Nanobody mutations against an Asp23/Gls24 family protein

The target was an Asp23/Gls24 family envelope stress response protein from Erysipelotrichaceae.

Target sequence (possibly a single domain): MAQDYVVLNEKNENGLIAINKTVFKSIAEISIDDIENAIRVPQARFTKPLTVKVDDNQLHITADIKVKYGANVAATCELVQNKIYENIVFMTGFKPADVTVNVIDFEI

Starting nanobody, numbered sequentially along the chain: QVQLQESGGGLVQAGGSLRLSCAASGSISGIALWGWYRQAPGKQREFVAISLGTRTLYAGSVKGRFTISRDNAKNTVYLQMNSLEPEDTAVYYCNVQQGSDEYWGQGTQVTVSA

The two are predicted to dock like this:
């Protein structure tokens, strides 16, 4: 079931704690900006470079990035993937089900 | 409905310190995302720091020099800026994300002279 939030706790007499998927989007954007050879693609009318989906309380993140010309592509993607995962776990305690990084172009 | 008001900006010499404050005029959840962003003339707005619960993240360019903190009783977030450099000159904006809502302040100018 698609959701706009992730639930952090089991429901109890005090209710639920939930984090909106826009928080995860912000953390992912920040994470990409921290990787030297990765370039965040701005969102535009026909471009949605960062997708956050929550389905059955599973967090899925897809990031489309550019990589600096001459950089190691595989290493850069791994750094981005790890940074997004690590920052989300650090900030929220919630583990993403997956983090997908796509290289859509190169920047000189 | 939440309104944010930044204060504490000003002119300071390189190496100096400033403390920014952002007071919210409504109820803010303990799991709201608080943030500081900045925009220098001719540049895009960039991330400075965020706070969620007890956790914080910083932009690499300010890590070790800037500290974000919160006072939940005063509904206020702070940015302590130490060892300021001319490159830190910008308008600083407070941001809060709560539920599906996002709020921005009007900004406060920070100017660091050489």
């Amino acid at each position: 079931m698609a959701q706009d939030y992730v639930v952090l706790n089991e429901k109890n007499e005090n209710g639920l704690i939930a984090i909106n998927k826009t928080v995860f989007k912000s953390i992912a954007e920040i994470s990409i900006d921290d990787i030297e050879n990765a370039i965040r693609v701005p969102q535009a009318r026909f471009t949605k470079p960062l997708t956050v989906k929550v389905d059955d309380n599973q967090l899925h993140i897809t990031a489309d990035i550019k990589v600096k010309y001459g950089a190691n592509v595989a290493a850069t993607c791994e750094l981005v993937q790890n940074k997004i995962y690590e920052n989300i776990v650090f900030m929220t305690g919630f583990k993403p089900a997956d983090v997908t990084v796509n290289v859509i172009d190169f920047e000189i | 409905q939440v309104q944010l008001q930044e204060s504490g900006g000003g002119l300071v010499q390189a190496g100096g310190s400033l403390r920014l404050s952002c007071a919210a005029s409504g109820s803010i959840s303990g799991i709201a995302l608080w943030g500081w962003y900045r925009q220098a003339p001719g540049k895009q707005r960039e991330f400075v720091a965020i706070s969620l619960g007890t956790r914080t993240l910083y932009a690499g360019s300010v890590k070790g020099r800037f500290t974000i903190s919160r006072d939940n009783a005063k509904n206020t977030v702070y940015l302590q800026m130490n060892s300021l450099e001319p490159e830190d000159t910008a308008v600083y904006y407070c941001n809060v994300q709560q539920g599906s809502d996002e709020y921005w302040g009007q900004g406060t100018q920070v100017t660091v002279s050489a």

Nothing was measured here, and every structure and outcome is a computer prediction.

1. According to the prediction, the L33N/L52F variant bound far worse than the starting baseline. Leu33 in CDR1 had rested against the target's Val23, and Leu52 in CDR2 against its Met91. The variant could not be placed reliably, so there were no new contacts to inspect. A polar amide beside valine and a bulkier ring beside methionine were both plausible liabilities.

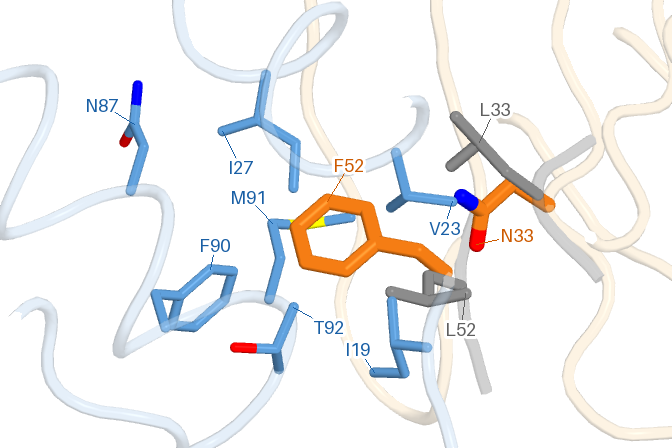
L33N/L52F overlaid on the earlier pose near Val23, Ile27 and Met91, with old side chains gray, new ones orange and target residues blue. Each close-up shows one of several predicted models, with close polar atoms joined by dashes; a bond that most other predictions lack is treated as absent in the text.

2. The I31T/S100D mutant was expected to bind more tightly than the baseline, and replaced it. In CDR1, Ile31 had leaned on the target's Ile17, whereas Thr31 only grazed Ile17 and Ala18. In CDR3, Ser100 had brushed the target's Asn20, and Asp100 hydrogen bonded to it, despite the like-charged target Asp4 nearby. That bond may have helped, although the binder's Gln97 lost one to Thr22.

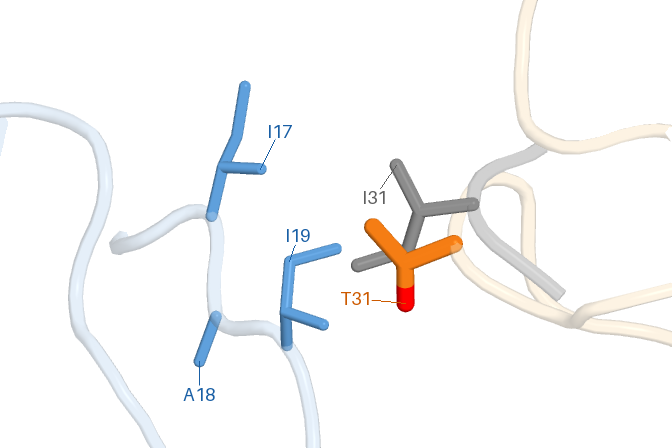
I31T beside the target's Ile17, Ala18 and Ile19.

3. I50L/D100S made for a much weaker predicted binder than the baseline. Ile50 in CDR2 had bridged the target's Ile30 and Met91, but Leu50 kept only Met91. Ser100 lay against the target's Tyr5, with no bond to Asn20. The pose shifted, bringing the binder's Thr31 onto Ile17 and Leu57 onto Ile30, while Gln97 lost its bond to Ser26. Isoleucine's branching may have fitted better, but the Asp100 reversal could also have been responsible.

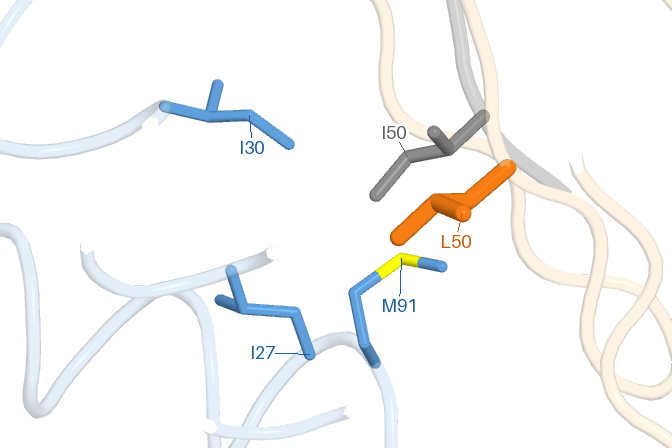
I50L with the target's Ile27, Ile30 and Met91.

4. Following L52Y/D100T, modelled binding was far poorer than with the baseline. Tyr52 kept the leucine's contacts with the target's Met91 and Thr92 and added Leu8 and Ile19, while Thr100 traded the Asn20 bond for contact with Tyr5. The pose moved again, and the binder's Ile50 slid from Ile30 to Ile27 as Gln97 lost Ser26. Both replacements of Asp100 had now come with a shift, hinting that it helped set the orientation.

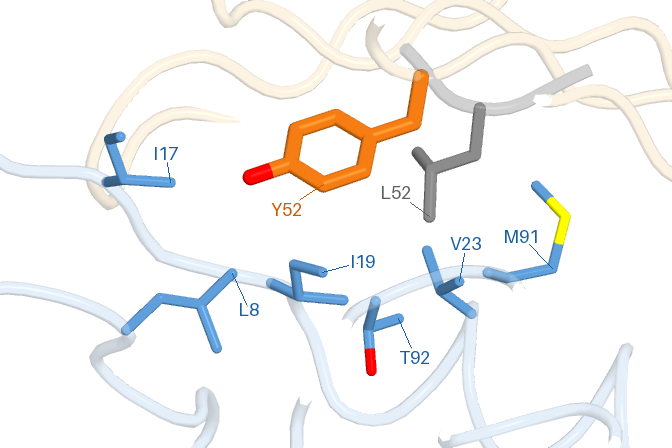
L52Y among the target's Leu8, Ile19, Met91 and Thr92.

5. The calculations indicated that T56S/Q97L favored complex formation relative to the baseline, and both mutations were carried forward. Position 56 in CDR2 only skimmed the target's Phe90 and Met91, as either threonine or serine. In CDR3, Leu97 gave up the glutamine's hydrogen bond to Ser26 and lightly touched Thr22 and Ser26. These contacts did not explain the gain, but they suggested that the bond was dispensable.

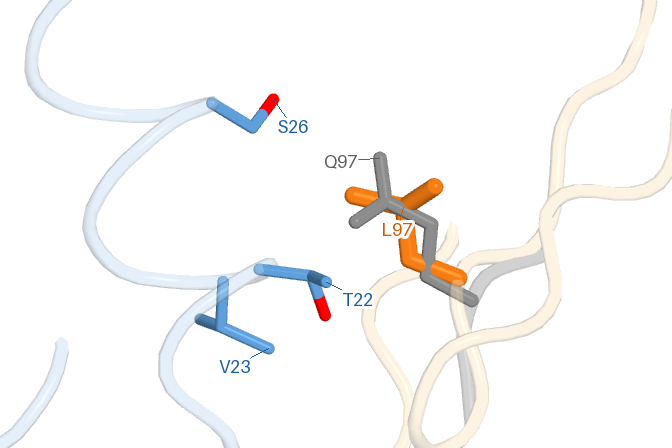
Q97L facing the target's Thr22, Val23 and Ser26.

6. Predicted affinity after L57F/G99D stood below that of the baseline. Leu57 in CDR2 had lain against the target's Asn87 and Met91, and the phenylalanine also reached Ile30 and Phe90. Asp99 in CDR3 kept the glycine's backbone hydrogen bond to Thr22 and added one to Asn20. The extra contacts left the loss unexplained. Giving up glycine's flexibility, or placing a second acid beside the binder's Asp100, may have carried a cost.

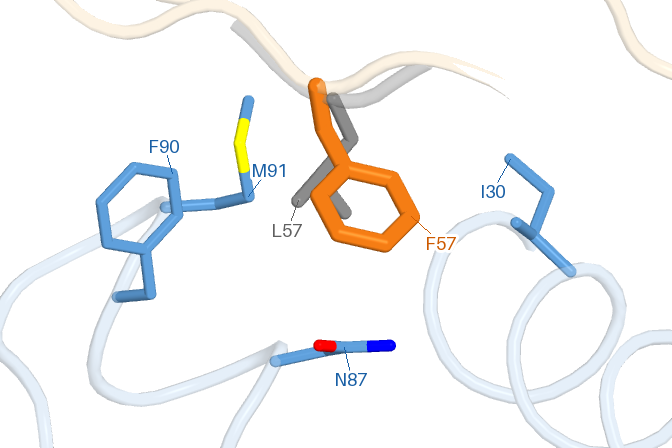
L57F against the target's Ile30, Asn87, Phe90 and Met91.

7. The S51D/L57G variant was predicted to bind far worse than the baseline, and it found no dependable position on the target. Ser51 in CDR2 had been at the fringe of the target's Met91, with Leu57 covering Met91 and Asn87. The mutations put a charge near a greasy surface and stripped away a side chain that had covered it, and either could have been damaging.

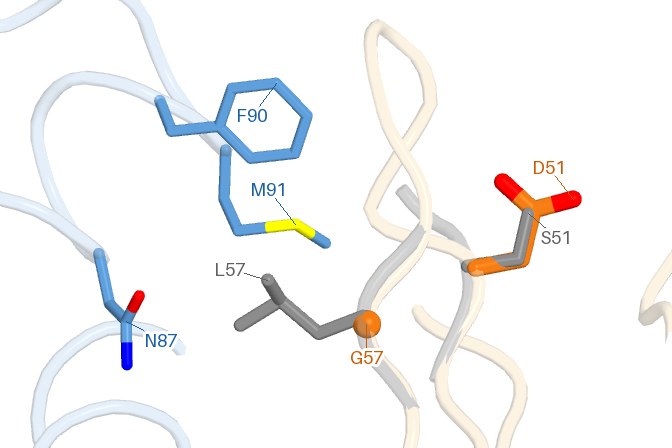
S51D/L57G overlaid on the earlier pose near the target's Asn87, Phe90 and Met91.

8. The G53L/Q98D mutant was expected to bind more strongly than the baseline, and took its place. Gly53 in CDR2 had made no lasting contact, whereas Leu53 settled against Ile17 in a target loop. Its neighbor Leu52 gained the target's Val23 and let go of Thr92. Position 98 in CDR3 had no consistent contact before or after, so the added hydrophobic packing was the likelier explanation, though it was not tested alone.

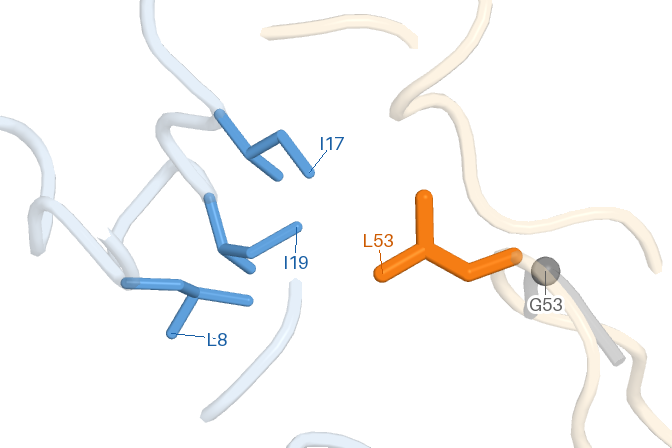
G53L beside the target's Leu8, Ile17 and Ile19.

9. The binder with L33Y/R55V was a far weaker predicted hit than the baseline, with no trustworthy docking arrangement. Leu33 had sat on the target's Val23. Arg55 in CDR2 had lain along Phe90 and Met91 while hydrogen bonding to the Phe90 backbone. Valine is much shorter and has no side-chain donor for that bond, and tyrosine may have been too bulky for the spot by Val23.

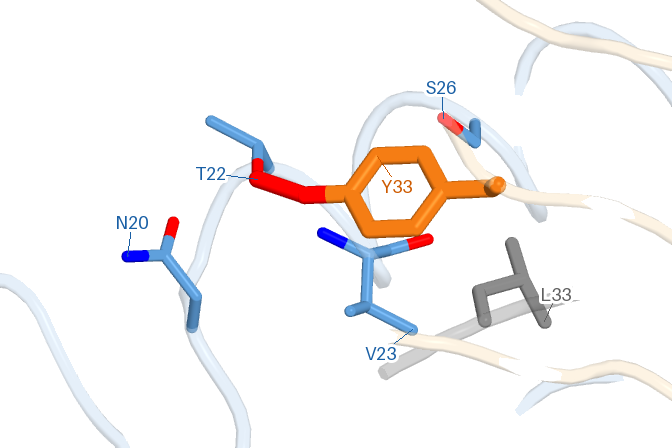
L33Y near the target's Asn20, Thr22, Val23 and Ser26.

10. Following W34D/L53G, the target was predicted to be bound less well than by the baseline. Returning to Gly53 removed the contact with the target's Ile17, and the binder's Leu52 switched back from Val23 to Thr92. Position 34 in CDR1 made no regular target contact as either residue, although swapping tryptophan for an acid could have disturbed the nanobody's own core.

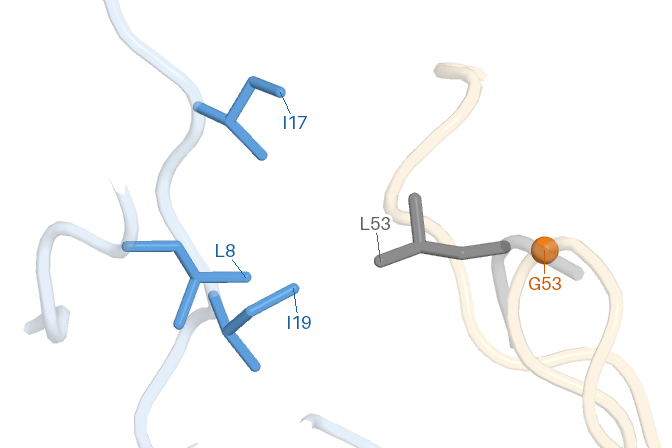
L53G with the target's Leu8, Ile17 and Ile19.

11. The calculations indicated that T31N/L33W strongly disfavored complex formation compared with the baseline. By this stage Thr31 was hydrogen bonding to the backbone of the target's Ala18 and touching Ile19, and Asn31 kept only the bond. Trp33 spread beyond Val23 to Ser26, Ile27 and Ile30. The binder's Leu53 also gained Ile19, and Asp100 bonded to Asn20. Despite the added contacts, the large indole may have crowded the target helix.

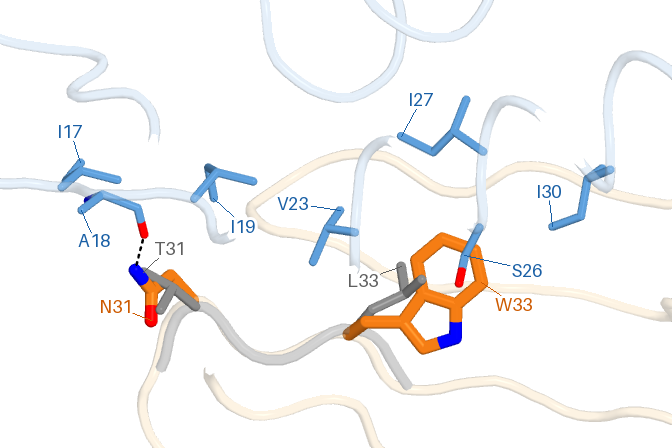
T31N/L33W along the target's Ala18, Ile19, Val23, Ser26, Ile27 and Ile30.

12. Computed affinity after T54E/S56T was about level with the baseline, which was retained. Position 54 in CDR2 had no persistent contact either way, and position 56 still just brushed the target's Phe90 and Met91. Packing against Phe90 passed from the binder's Arg55 to Leu57. Both mutated sites looked peripheral, which pointed to Q97L as the likelier contributor in design 5.

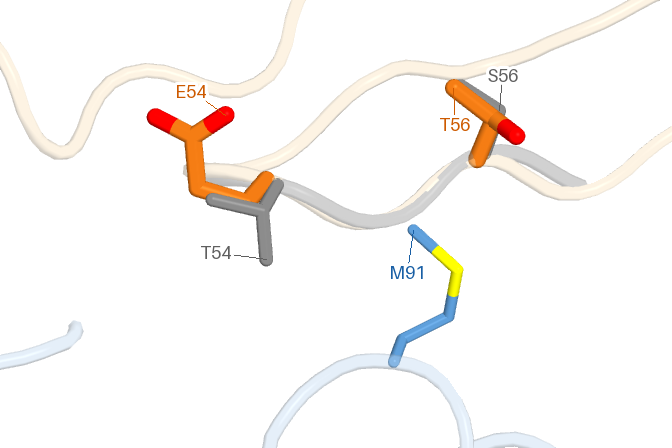
T54E/S56T near the target's Met91.

13. According to the prediction, the T31I/L53G variant bound worse than the baseline. Ile31 touched the target's Ala18 but lacked threonine's backbone bond to it and the contact with Ile19. Gly53 again left Ile17, and the binder's Leu52 again traded Val23 for Thr92. Seeing the same changes as in design 10 strengthened the case for Leu53, although the lost hydroxyl at 31 could have contributed.

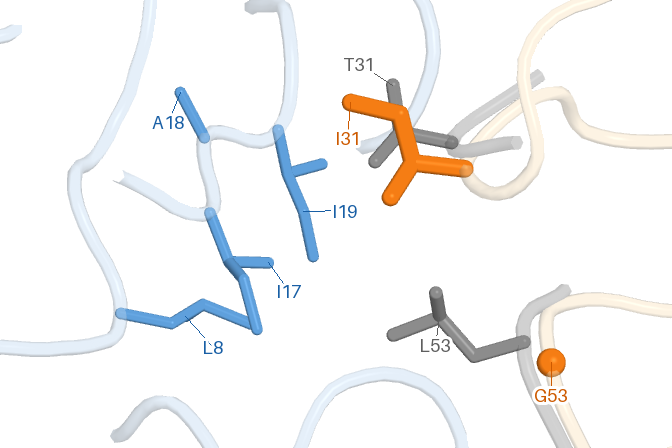
T31I/L53G beside the target's Ile17, Ala18 and Ile19.

14. The L53F/R55L mutant was expected to bind less tightly than the baseline. Phe53 met the target's Leu8 and Ile19 instead of Ile17. Leu55 preserved the packing with Phe90 and Met91 but could not make arginine's hydrogen bond to the Phe90 backbone. The binder's Thr31 also lost Ile19, and Leu52 lost Val23. The missing bond, or a ring displacing its neighbors, could account for the decline.

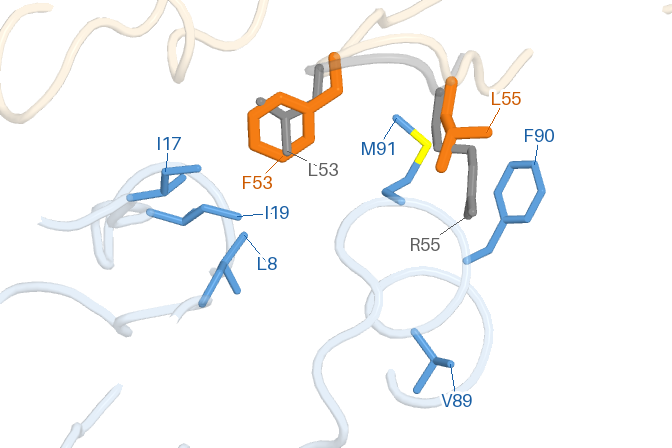
L53F/R55L with the target's Leu8, Ile17, Ile19, Phe90 and Met91.

15. The binder with L33M/L57Y was a predicted hit comparable to the baseline, and was not adopted. Met33 kept the target's Val23 and added Ile27. Tyr57 extended the leucine's contacts to Ile30 and Phe90 and hydrogen bonded to Asn87. The binder's Asp100 bonded to Asn20, while Leu52 lost Val23. A flexible chain at 33 and a ring at 57 thus seemed tolerable together, making G99D more suspect in design 6.

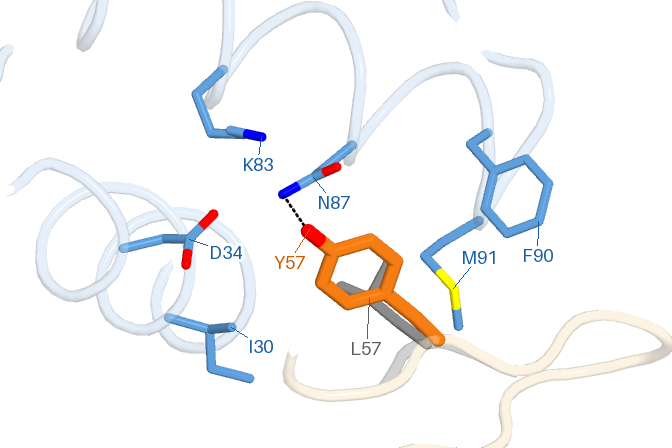
L57Y against the target's Ile30, Asn87, Phe90 and Met91.

16. Following L33Y/L53V, predicted binding fell far below the baseline, and the placement of the nanobody became uncertain. Leu33 had covered the target's Val23 and Leu53 its Ile17, which the shorter valine might not reach. Tyr33 had now accompanied this result with two different partner mutations, suggesting that a rigid ring fitted poorly there.

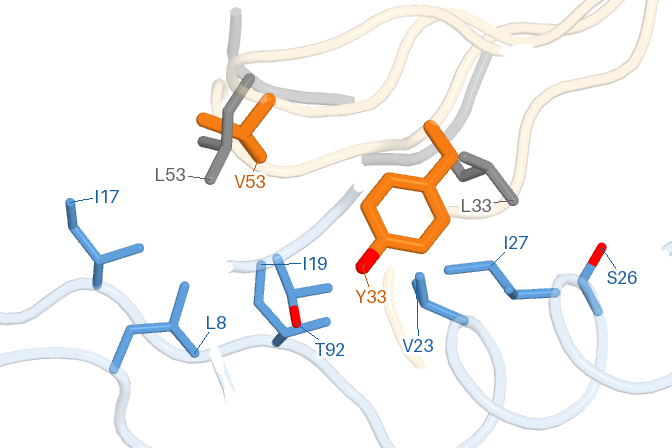
L33Y/L53V overlaid on the earlier pose near the target's Ile17, Ile19, Val23 and Ile27.

17. The calculations indicated that I50Y/L57P heavily disfavored complex formation relative to the baseline, and yielded no credible bound arrangement. Ile50 had contacted the target's Ile30 and Met91, and Leu57 its Asn87 and Met91. Tyrosine may have overfilled the first site, while proline, which restricts the backbone and lacks an amide hydrogen, may have distorted CDR2.

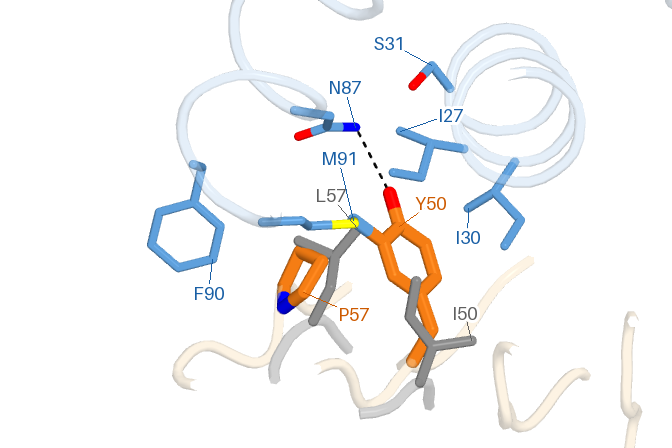
I50Y/L57P near the target's Ile30, Asn87 and Met91.

The best overall was design 8, carrying I31T/G53L/T56S/Q97L/Q98D/S100D. It was predicted to bind far better than the starting nanobody, with a confidently modelled interface.

Final sequence: QVQLQESGGGLVQAGGSLRLSCAASGSISGTALWGWYRQAPGKQREFVAISLLTRSLYAGSVKGRFTISRDNAKNTVYLQMNSLEPEDTAVYYCNVLDGDDEYWGQGTQVTVSA

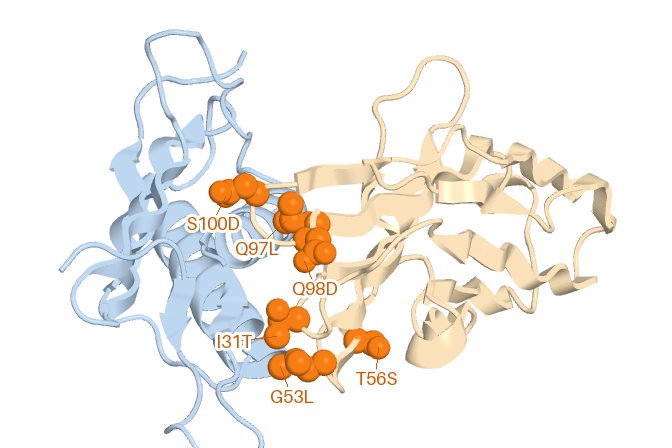
The whole final complex, with the target pale blue, the binder pale orange and side chains that differ from the start as orange spheres.

Overall, the predictions favored medium-sized aliphatic side chains over the target's hydrophobic helix faces. The binder's Ile50, Leu52 and Leu57 surrounded Met91, while Leu33, Leu52 and Leu97 covered Val23. Framework Phe47 joined Ile50 on Ile30, and Leu53 reached the loop residue Ile17. The favored polar contacts were Thr31 to the Ala18 backbone, Arg55 to the Phe90 backbone, and the Gly99 backbone to Thr22. Asp100 also seemed worth keeping, although its bond to Asn20 came and went.

Because mutations came in pairs, these preferences remain inferences. The predictions argued against aromatics at binder positions 33, 50, 52 and 53, asparagine at 33, glycine at 53, glycine or proline at 57, and short or medium hydrophobic replacements for Arg55. Positions 54 and 56 looked permissive, and Met33 with Tyr57 was tolerated. Touching more of the target was not enough, and the favored design combined well-fitted aliphatic packing with a few backbone hydrogen bonds.